Designing a minibinder against a Pelotomaculum thioredoxin-like protein

The target is a thioredoxin-like fold domain-containing protein from Pelotomaculum, possibly just one domain of it. Its site consists of a short helix and the neighboring loops.

Target sequence: MDIKVMGAGCAKCNKLEQMVMEVLADLNERVNVSHVRDFKEIASYGILRTPALIINGQVKLTGMVPPKEKLKEIITSEMTKRG

Starting binder, 73 residues: SNSYLETLKAFTRAALGERGLRRMRRKAERLKPEDVEDFMMEVIRAAGLPPEEYREDVKAYADHARAVAKAEQ

Structure prediction before any mutation:
Amino acid sequence: MDIKVMGAGCAKCNKLEQMVMEVLADLNERVNVSHVRDFKEIASYGILRTPALIINGQVKLTGMVPPKEKLKEIITSEMTKRG
Amino acid sequence: SNSYLETLKAFTRAALGERGLRRMRRKAERLKPEDVEDFMMEVIRAAGLPPEEYREDVKAYADHARAVAKAEQ
């Protein structure tokens, strides 16, 4: 599982990254998480709004920071799809 | 220099698709850095998206593009 948080390092972008790390800690999971700040790369995913969450190359969220419980549901769902 | 133009093209493709990119490509290729914000707002309007909701994201993209152009000079 590969997780990317996308955005130029604004407050919302940093908050989303922090929440991802908190959820992974709650799940006791070791997952690669990177923060992509290059807008050329961000736009190449079809993303117009930041922050954005990408899991295994698929865009899950753009332009928002979800409630932590919603983020946990998204991450857990992706883990069960891959087995 | 390619990073600046590729950012403009990627933004346009994200908003308008390949057909929209083909339509606006020459304008993007000739664009001066000071006009990037207006161009990107034109792209947002052409996509039928609400301009006020994208203003901050357009500013972030434009600031990045101008910084890249300056660094490459």

On the target, the helix carries Phe39, Lys40, Ile42 and Ala43, and the loops supply Arg37, Asp38 and Gly46 through Thr50. The binder meets them with helices 1 and 4. Nothing here is measured; every structure and effect is predicted. Mutations are always in the binder, and each variant is built on and compared with the reference, the best design so far.

Q: In helix 4, binder Tyr61 rests on target Phe39, Ala43 and Leu48 and hydrogen-bonds to the target's Ile47 backbone. Binder Ala60 touches target Phe39, and Ala15, in helix 1, touches target Leu48. True or false: Ala15→Ile/Ala60→Arg/Tyr61→His would favor binding.

A: False; it is predicted to disfavor binding strongly, and no reliable pose emerges. Crowding or added polarity could disturb these nonpolar contacts, but the mutations cannot be judged separately.

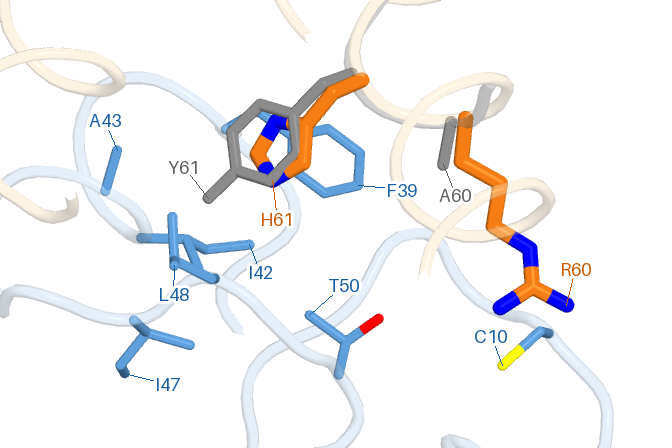
Tyr61→His and Ala60→Arg overlaid on the reference pose near target Phe39, Ala43 and Leu48, with old side chains gray, new ones orange and target residues blue. Here and below, any dashes link polar atoms that lie close in one sampled model; a bond that most other predictions lack is treated as absent in the text.

Q: Binder Ala10, in helix 1, grazes target Lys40 and Ala43. Would you expect Ala10→Val to loosen the binder's hold?

A: Yes, the predicted hold loosens, and the pose becomes uncertain. A branched side chain may be too bulky so near the target helix.

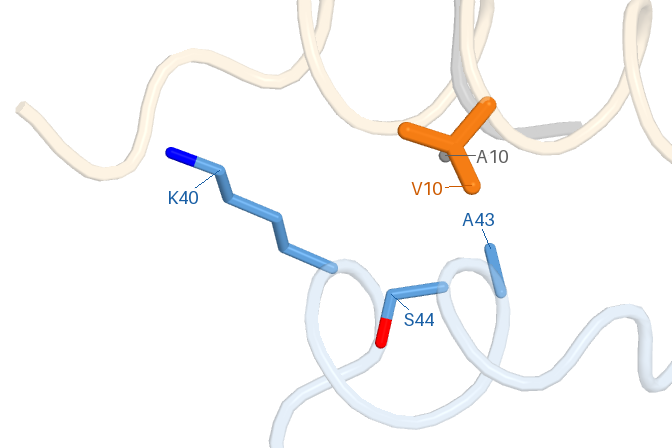
Ala10→Val beside target Lys40, Ala43 and Ser44.

Q: Binder Thr7 brushes target Lys40, binder Ala14 lies against target Gly46 and Leu48, and binder His64 contacts target Phe39. Does Thr7→Tyr/Ala14→Phe/His64→Val make a weaker binder?

A: Yes, far weaker in the prediction, with no dependable pose. A ring may not fit where Ala14 meets the target loop, though any of the mutations could be responsible.

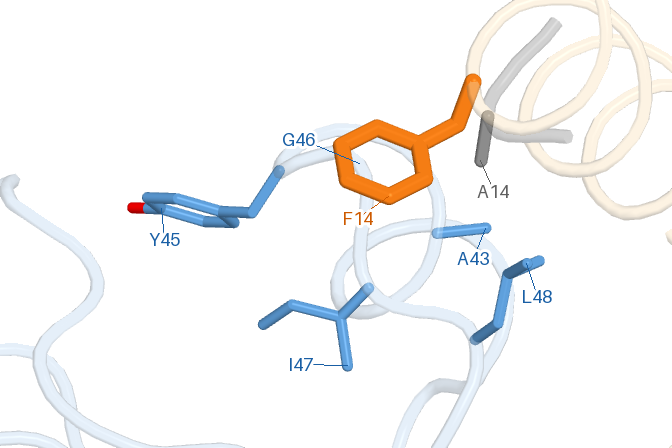
Ala14→Phe overlaid on the reference pose near target Ala43, Gly46 and Leu48.

Q: Binder Tyr61 covers target Phe39, Ala43 and Leu48. Can you tell whether Tyr61→Arg alone damages the interface?

A: Yes, predicted binding suffers badly, and the binder finds no convincing placement. This greasy patch probably suits a flat ring much better than a flexible, charged chain.

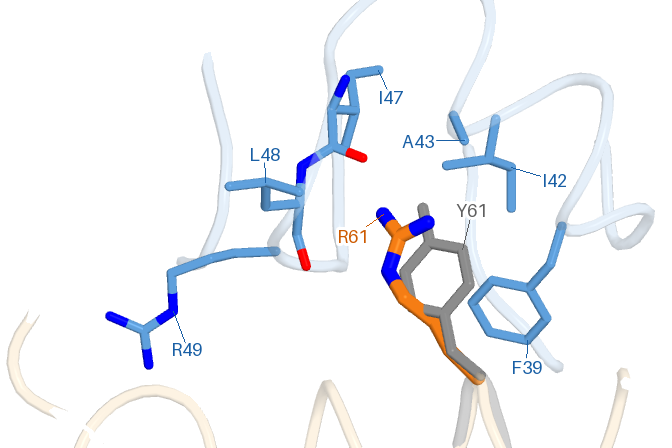
Tyr61→Arg overlaid on the reference pose among target Phe39, Ala43, Ile47 and Leu48.

Q: Binder Thr7, in helix 1, only skims target Lys40. Would you expect Thr7→Val to help the binder engage?

A: Yes, it is predicted to help. Val7 settles against target Lys40, and binder Tyr61 gains a hydrogen bond to the target's Ala43 backbone. Swapping a hydroxyl for a methyl likely suits the hydrocarbon stem of the lysine. This variant becomes the reference.

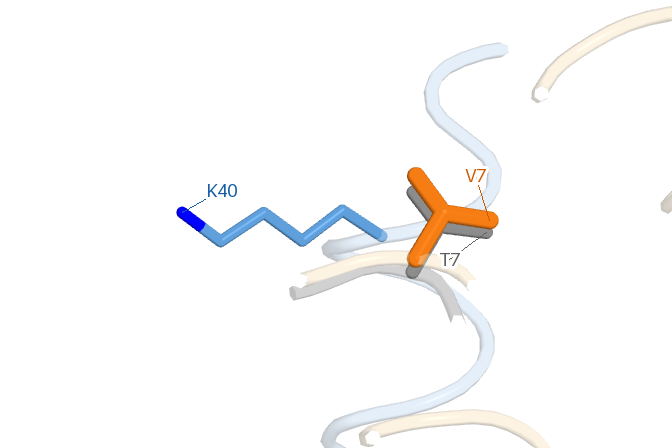
Thr7→Val next to target Lys40.

Q: Besides its nonpolar contacts, binder Tyr61 now hydrogen-bonds to the target backbone at Ala43 and Ile47. True or false: Tyr61→Trp would favor binding.

A: False; it is expected to disfavor binding. Trp61 keeps target Phe39 and Ala43, but trades its packing on target Leu48 and both hydrogen bonds for a bond to that leucine's backbone. Binder Ala60 also leaves target Phe39, suggesting that the double ring is too large to seat well.

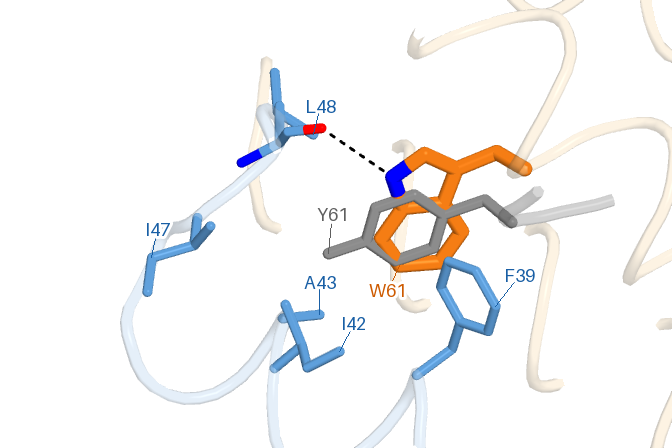
Tyr61→Trp among target Phe39, Ala43, Ile47 and Leu48.

Q: Binder Ser3, in helix 1, and Leu31, in a loop, make no lasting target contact, while Tyr61 retains its packing and backbone bonds. Would you expect Ser3→Glu/Leu31→Val/Tyr61→Phe to loosen the hold?

A: No, the modelled hold tightens. Glu3 forms a salt bridge with target Lys40, despite the like charge of target Asp38 nearby, and Val31 stays off the interface. Phe61 keeps the ring's packing without the hydrogen bonds, so the hydroxyl appears dispensable. Binder Ala10 and Ala14 close onto target Lys40 and Ala43, respectively. No single mutation can take the credit, and all three enter the reference.

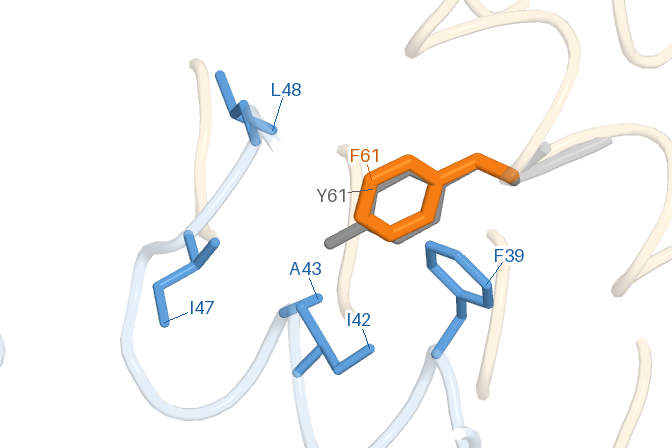
Tyr61→Phe against target Phe39, Ala43 and Leu48.

Q: Binder Glu3 pairs with target Lys40 and sits near target Asp38. Does Glu3→Asn make a weaker binder?

A: No, predicted binding is about unchanged. Asn3 hardly reaches target Lys40, and the new contacts of binder Ala10 and Ala14 lapse. The salt bridge seems to be worth little overall. The reference keeps Glu3.

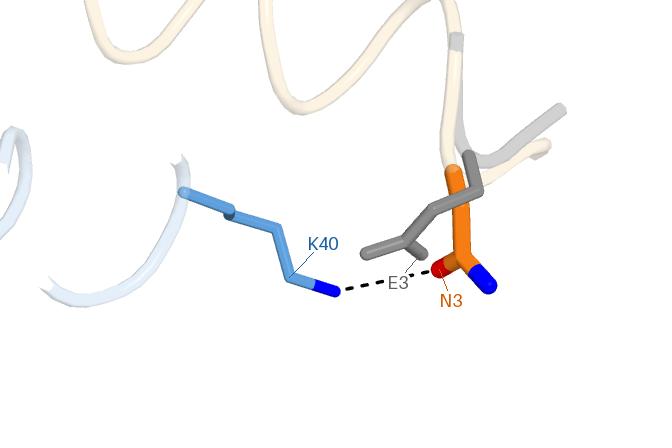
Glu3→Asn near target Lys40.

Q: Binder His64, in helix 4, leans on target Asp38 and Phe39. Can you tell whether His64→Phe damages the interface?

A: No, it is predicted to benefit binding. Phe64 touches the same residues, although binder Ala10 eases off target Lys40. A less polar ring is probably a better partner for target Phe39. Phe64 joins the reference.

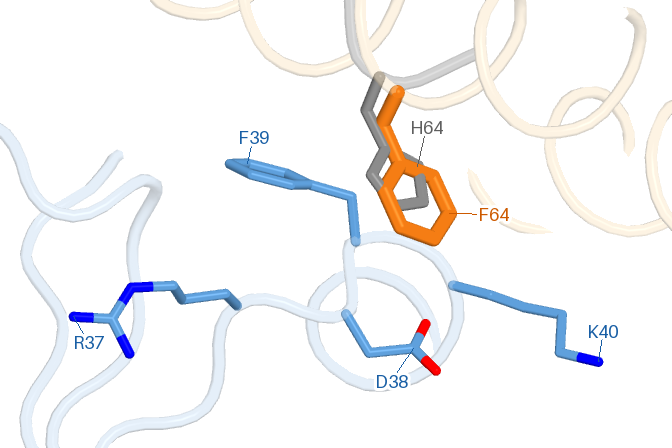
His64→Phe beside target Asp38 and Phe39.

Q: Binder Phe61 spans target Phe39, Ala43 and Leu48. Would you expect Phe61→Val to help the binder engage?

A: No, it is predicted to hinder engagement severely. Val61 reaches only target Phe39. Binder Glu3 and Asp57 lose their salt bridges to target Lys40 and Arg49, and new contacts, including one from binder Glu53 to that arginine, do not compensate. Valine is nonpolar but apparently too short to span the patch.

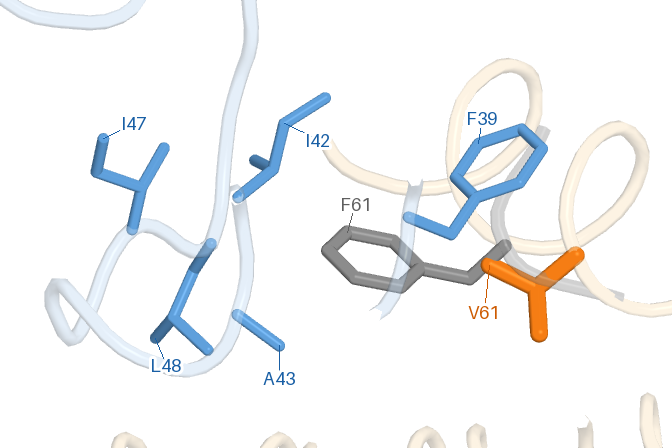
Phe61→Val among target Phe39, Ala43 and Leu48.

Q: Binder Glu6 brushes target Lys40. Binder Phe11, in helix 1, presses on target Leu48, which binder Ile44, in helix 3, just grazes. True or false: Glu6→Leu/Phe11→Ser/Ile44→Thr would favor binding.

A: False; predicted binding falls sharply, leaving no trustworthy pose. Losing the Phe11 ring plausibly uncovers target Leu48 and weakens the binder's own core, but that mutation is not tested alone.

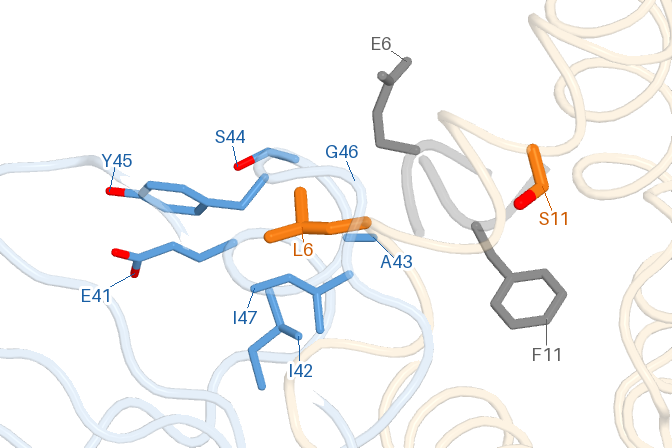
Phe11→Ser and Glu6→Leu overlaid on the reference pose near target Ala43, Gly46 and Ile47.

Q: Binder Glu3 pairs with target Lys40, Phe61 covers the nonpolar patch, and Phe64 rests on target Asp38 and Phe39. Would you expect Glu3→Lys/Phe61→Tyr/Phe64→Trp to loosen the hold?

A: Yes, the computed hold loosens greatly. Lys3 has no stable contact, Tyr61 and Trp64 keep only target Phe39, and binder Glu53 replaces Asp57 in the salt bridge to target Arg49. Since earlier references accommodate Tyr61, charge repulsion at position 3 or bulk at 64 may be involved, though neither is isolated.

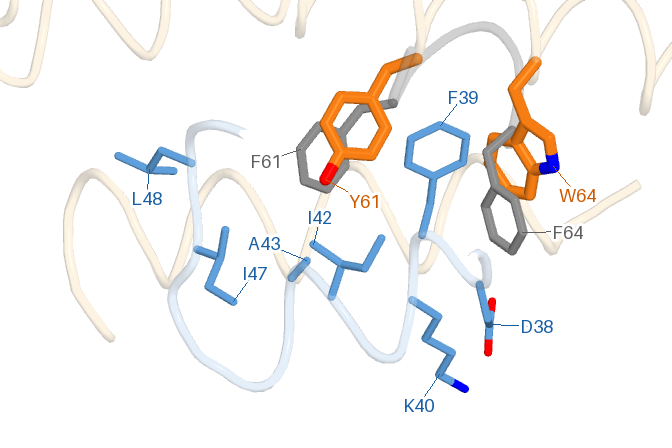
Phe61→Tyr and Phe64→Trp near target Asp38, Phe39, Ala43 and Leu48.

Q: Binder Phe64 lies against target Asp38 and Phe39. Does Phe64→Tyr make a weaker binder?

A: No, predicted binding stays about level. Tyr64 preserves both contacts and adds a hydrogen bond to target Asp38, which may only repay the cost of displacing water. Phe64 stays.

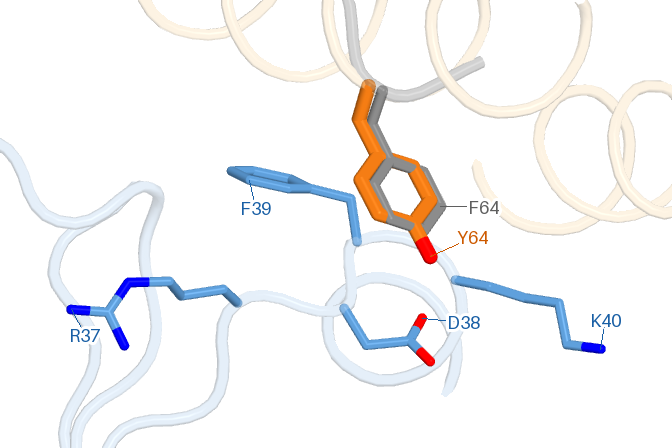
Phe64→Tyr beside target Asp38 and Phe39.

Q: Binder Glu3 both touches target Lys40 and pairs with its charge. Can you tell whether Glu3→Gln damages the interface?

A: No, binding is predicted to hold. Gln3 hydrogen-bonds to the lysine instead, again suggesting that a negative charge is optional here. Glu3 remains.

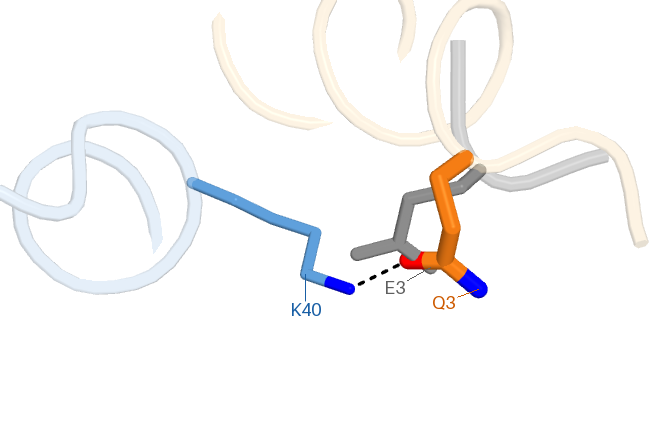
Glu3→Gln next to target Lys40.

Q: Binder Ala10 makes only glancing contact with target Lys40 and Ala43. Would you expect Ala10→Ile to help the binder engage?

A: No, it is predicted to hinder engagement. Ile10 packs against both residues and binder Phe64 reaches target Lys40, but binder Ala14 loses target Ala43. As with valine, the added bulk may wedge helix 1 away from its best position.

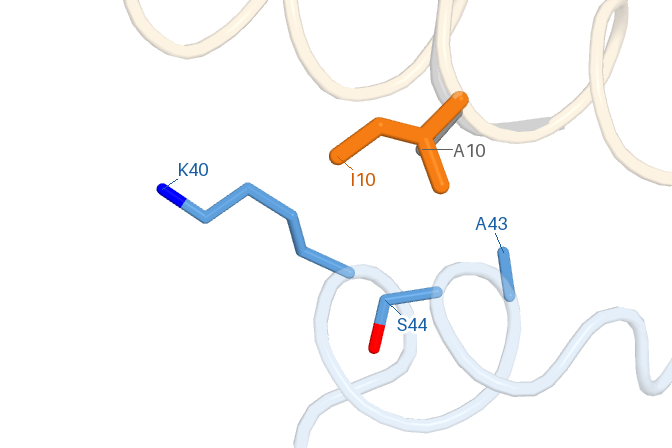
Ala10→Ile against target Lys40, Ala43 and Ser44.

Q: Binder Ile44 lies just within reach of target Leu48. True or false: Ile44→Val would favor binding.

A: False; predicted binding is essentially unaffected. Val44 no longer reaches the target, so that faint contact probably matters little. The reference keeps Ile44.

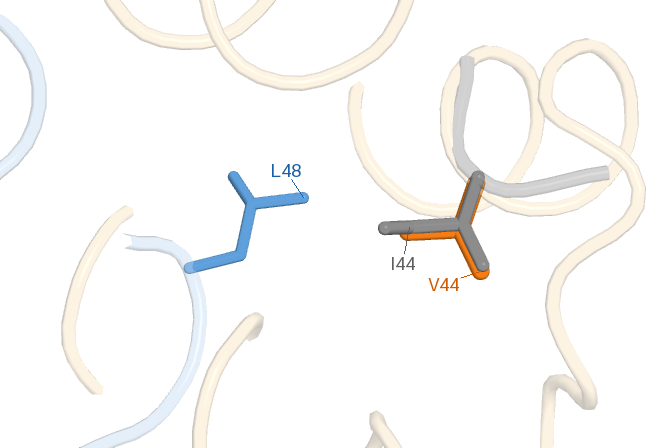
Ile44→Val near target Leu48.

Q: Binder Glu53, in helix 4, hydrogen-bonds to target Arg49 through its backbone. Would you expect Glu53→Gln to loosen the hold?

A: No, the predicted hold is much the same. Gln53 keeps the bond, presumably because it does not depend on the side chain's charge. Glu53 stays.

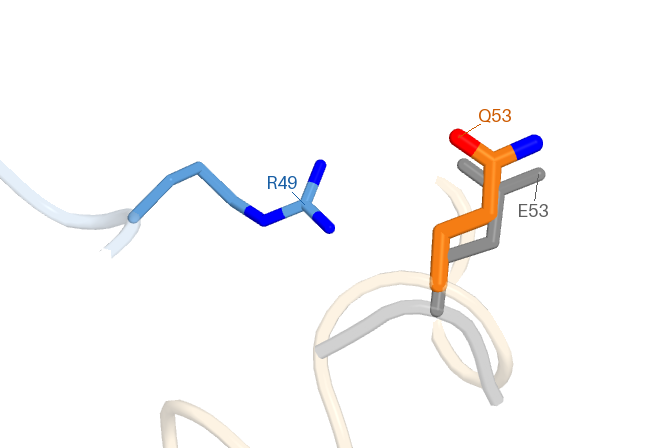
Glu53→Gln beside target Arg49.

The best design overall carries Ser3→Glu/Thr7→Val/Leu31→Val/Tyr61→Phe/His64→Phe. It is predicted to bind far better than the starting design, with a confidently modelled interface.

Final sequence: SNEYLEVLKAFTRAALGERGLRRMRRKAERVKPEDVEDFMMEVIRAAGLPPEEYREDVKAFADFARAVAKAEQ

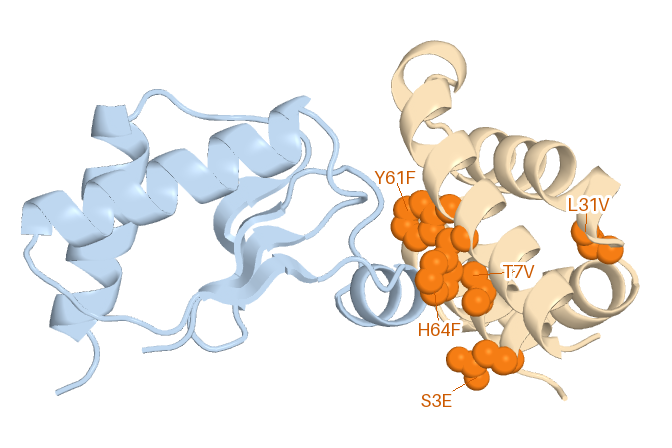
The final complex, with the target pale blue, the binder pale orange and the side chains that differ from the start as orange spheres.

The predictions favor a binder that covers target Phe39, Ala43 and Leu48 with closely fitted nonpolar groups. Binder position 61 is central and prefers a six-membered ring, as in the final Phe. Position 64 does well with Phe or Tyr against target Asp38 and Phe39, and Val improves on Thr at position 7, near target Lys40.

Binder Phe11, Ala14, Ala15 and Tyr54 surround target Leu48, Ala60 touches target Phe39, and Asp57 anchors target Arg49 and Thr50, although none is mutated alone. Positions 3, 44 and 53 tolerate conservative changes. The predictions argue against Arg, Val or Trp at position 61, and against replacing the small Ala10 with a branched residue, even one that adds contacts.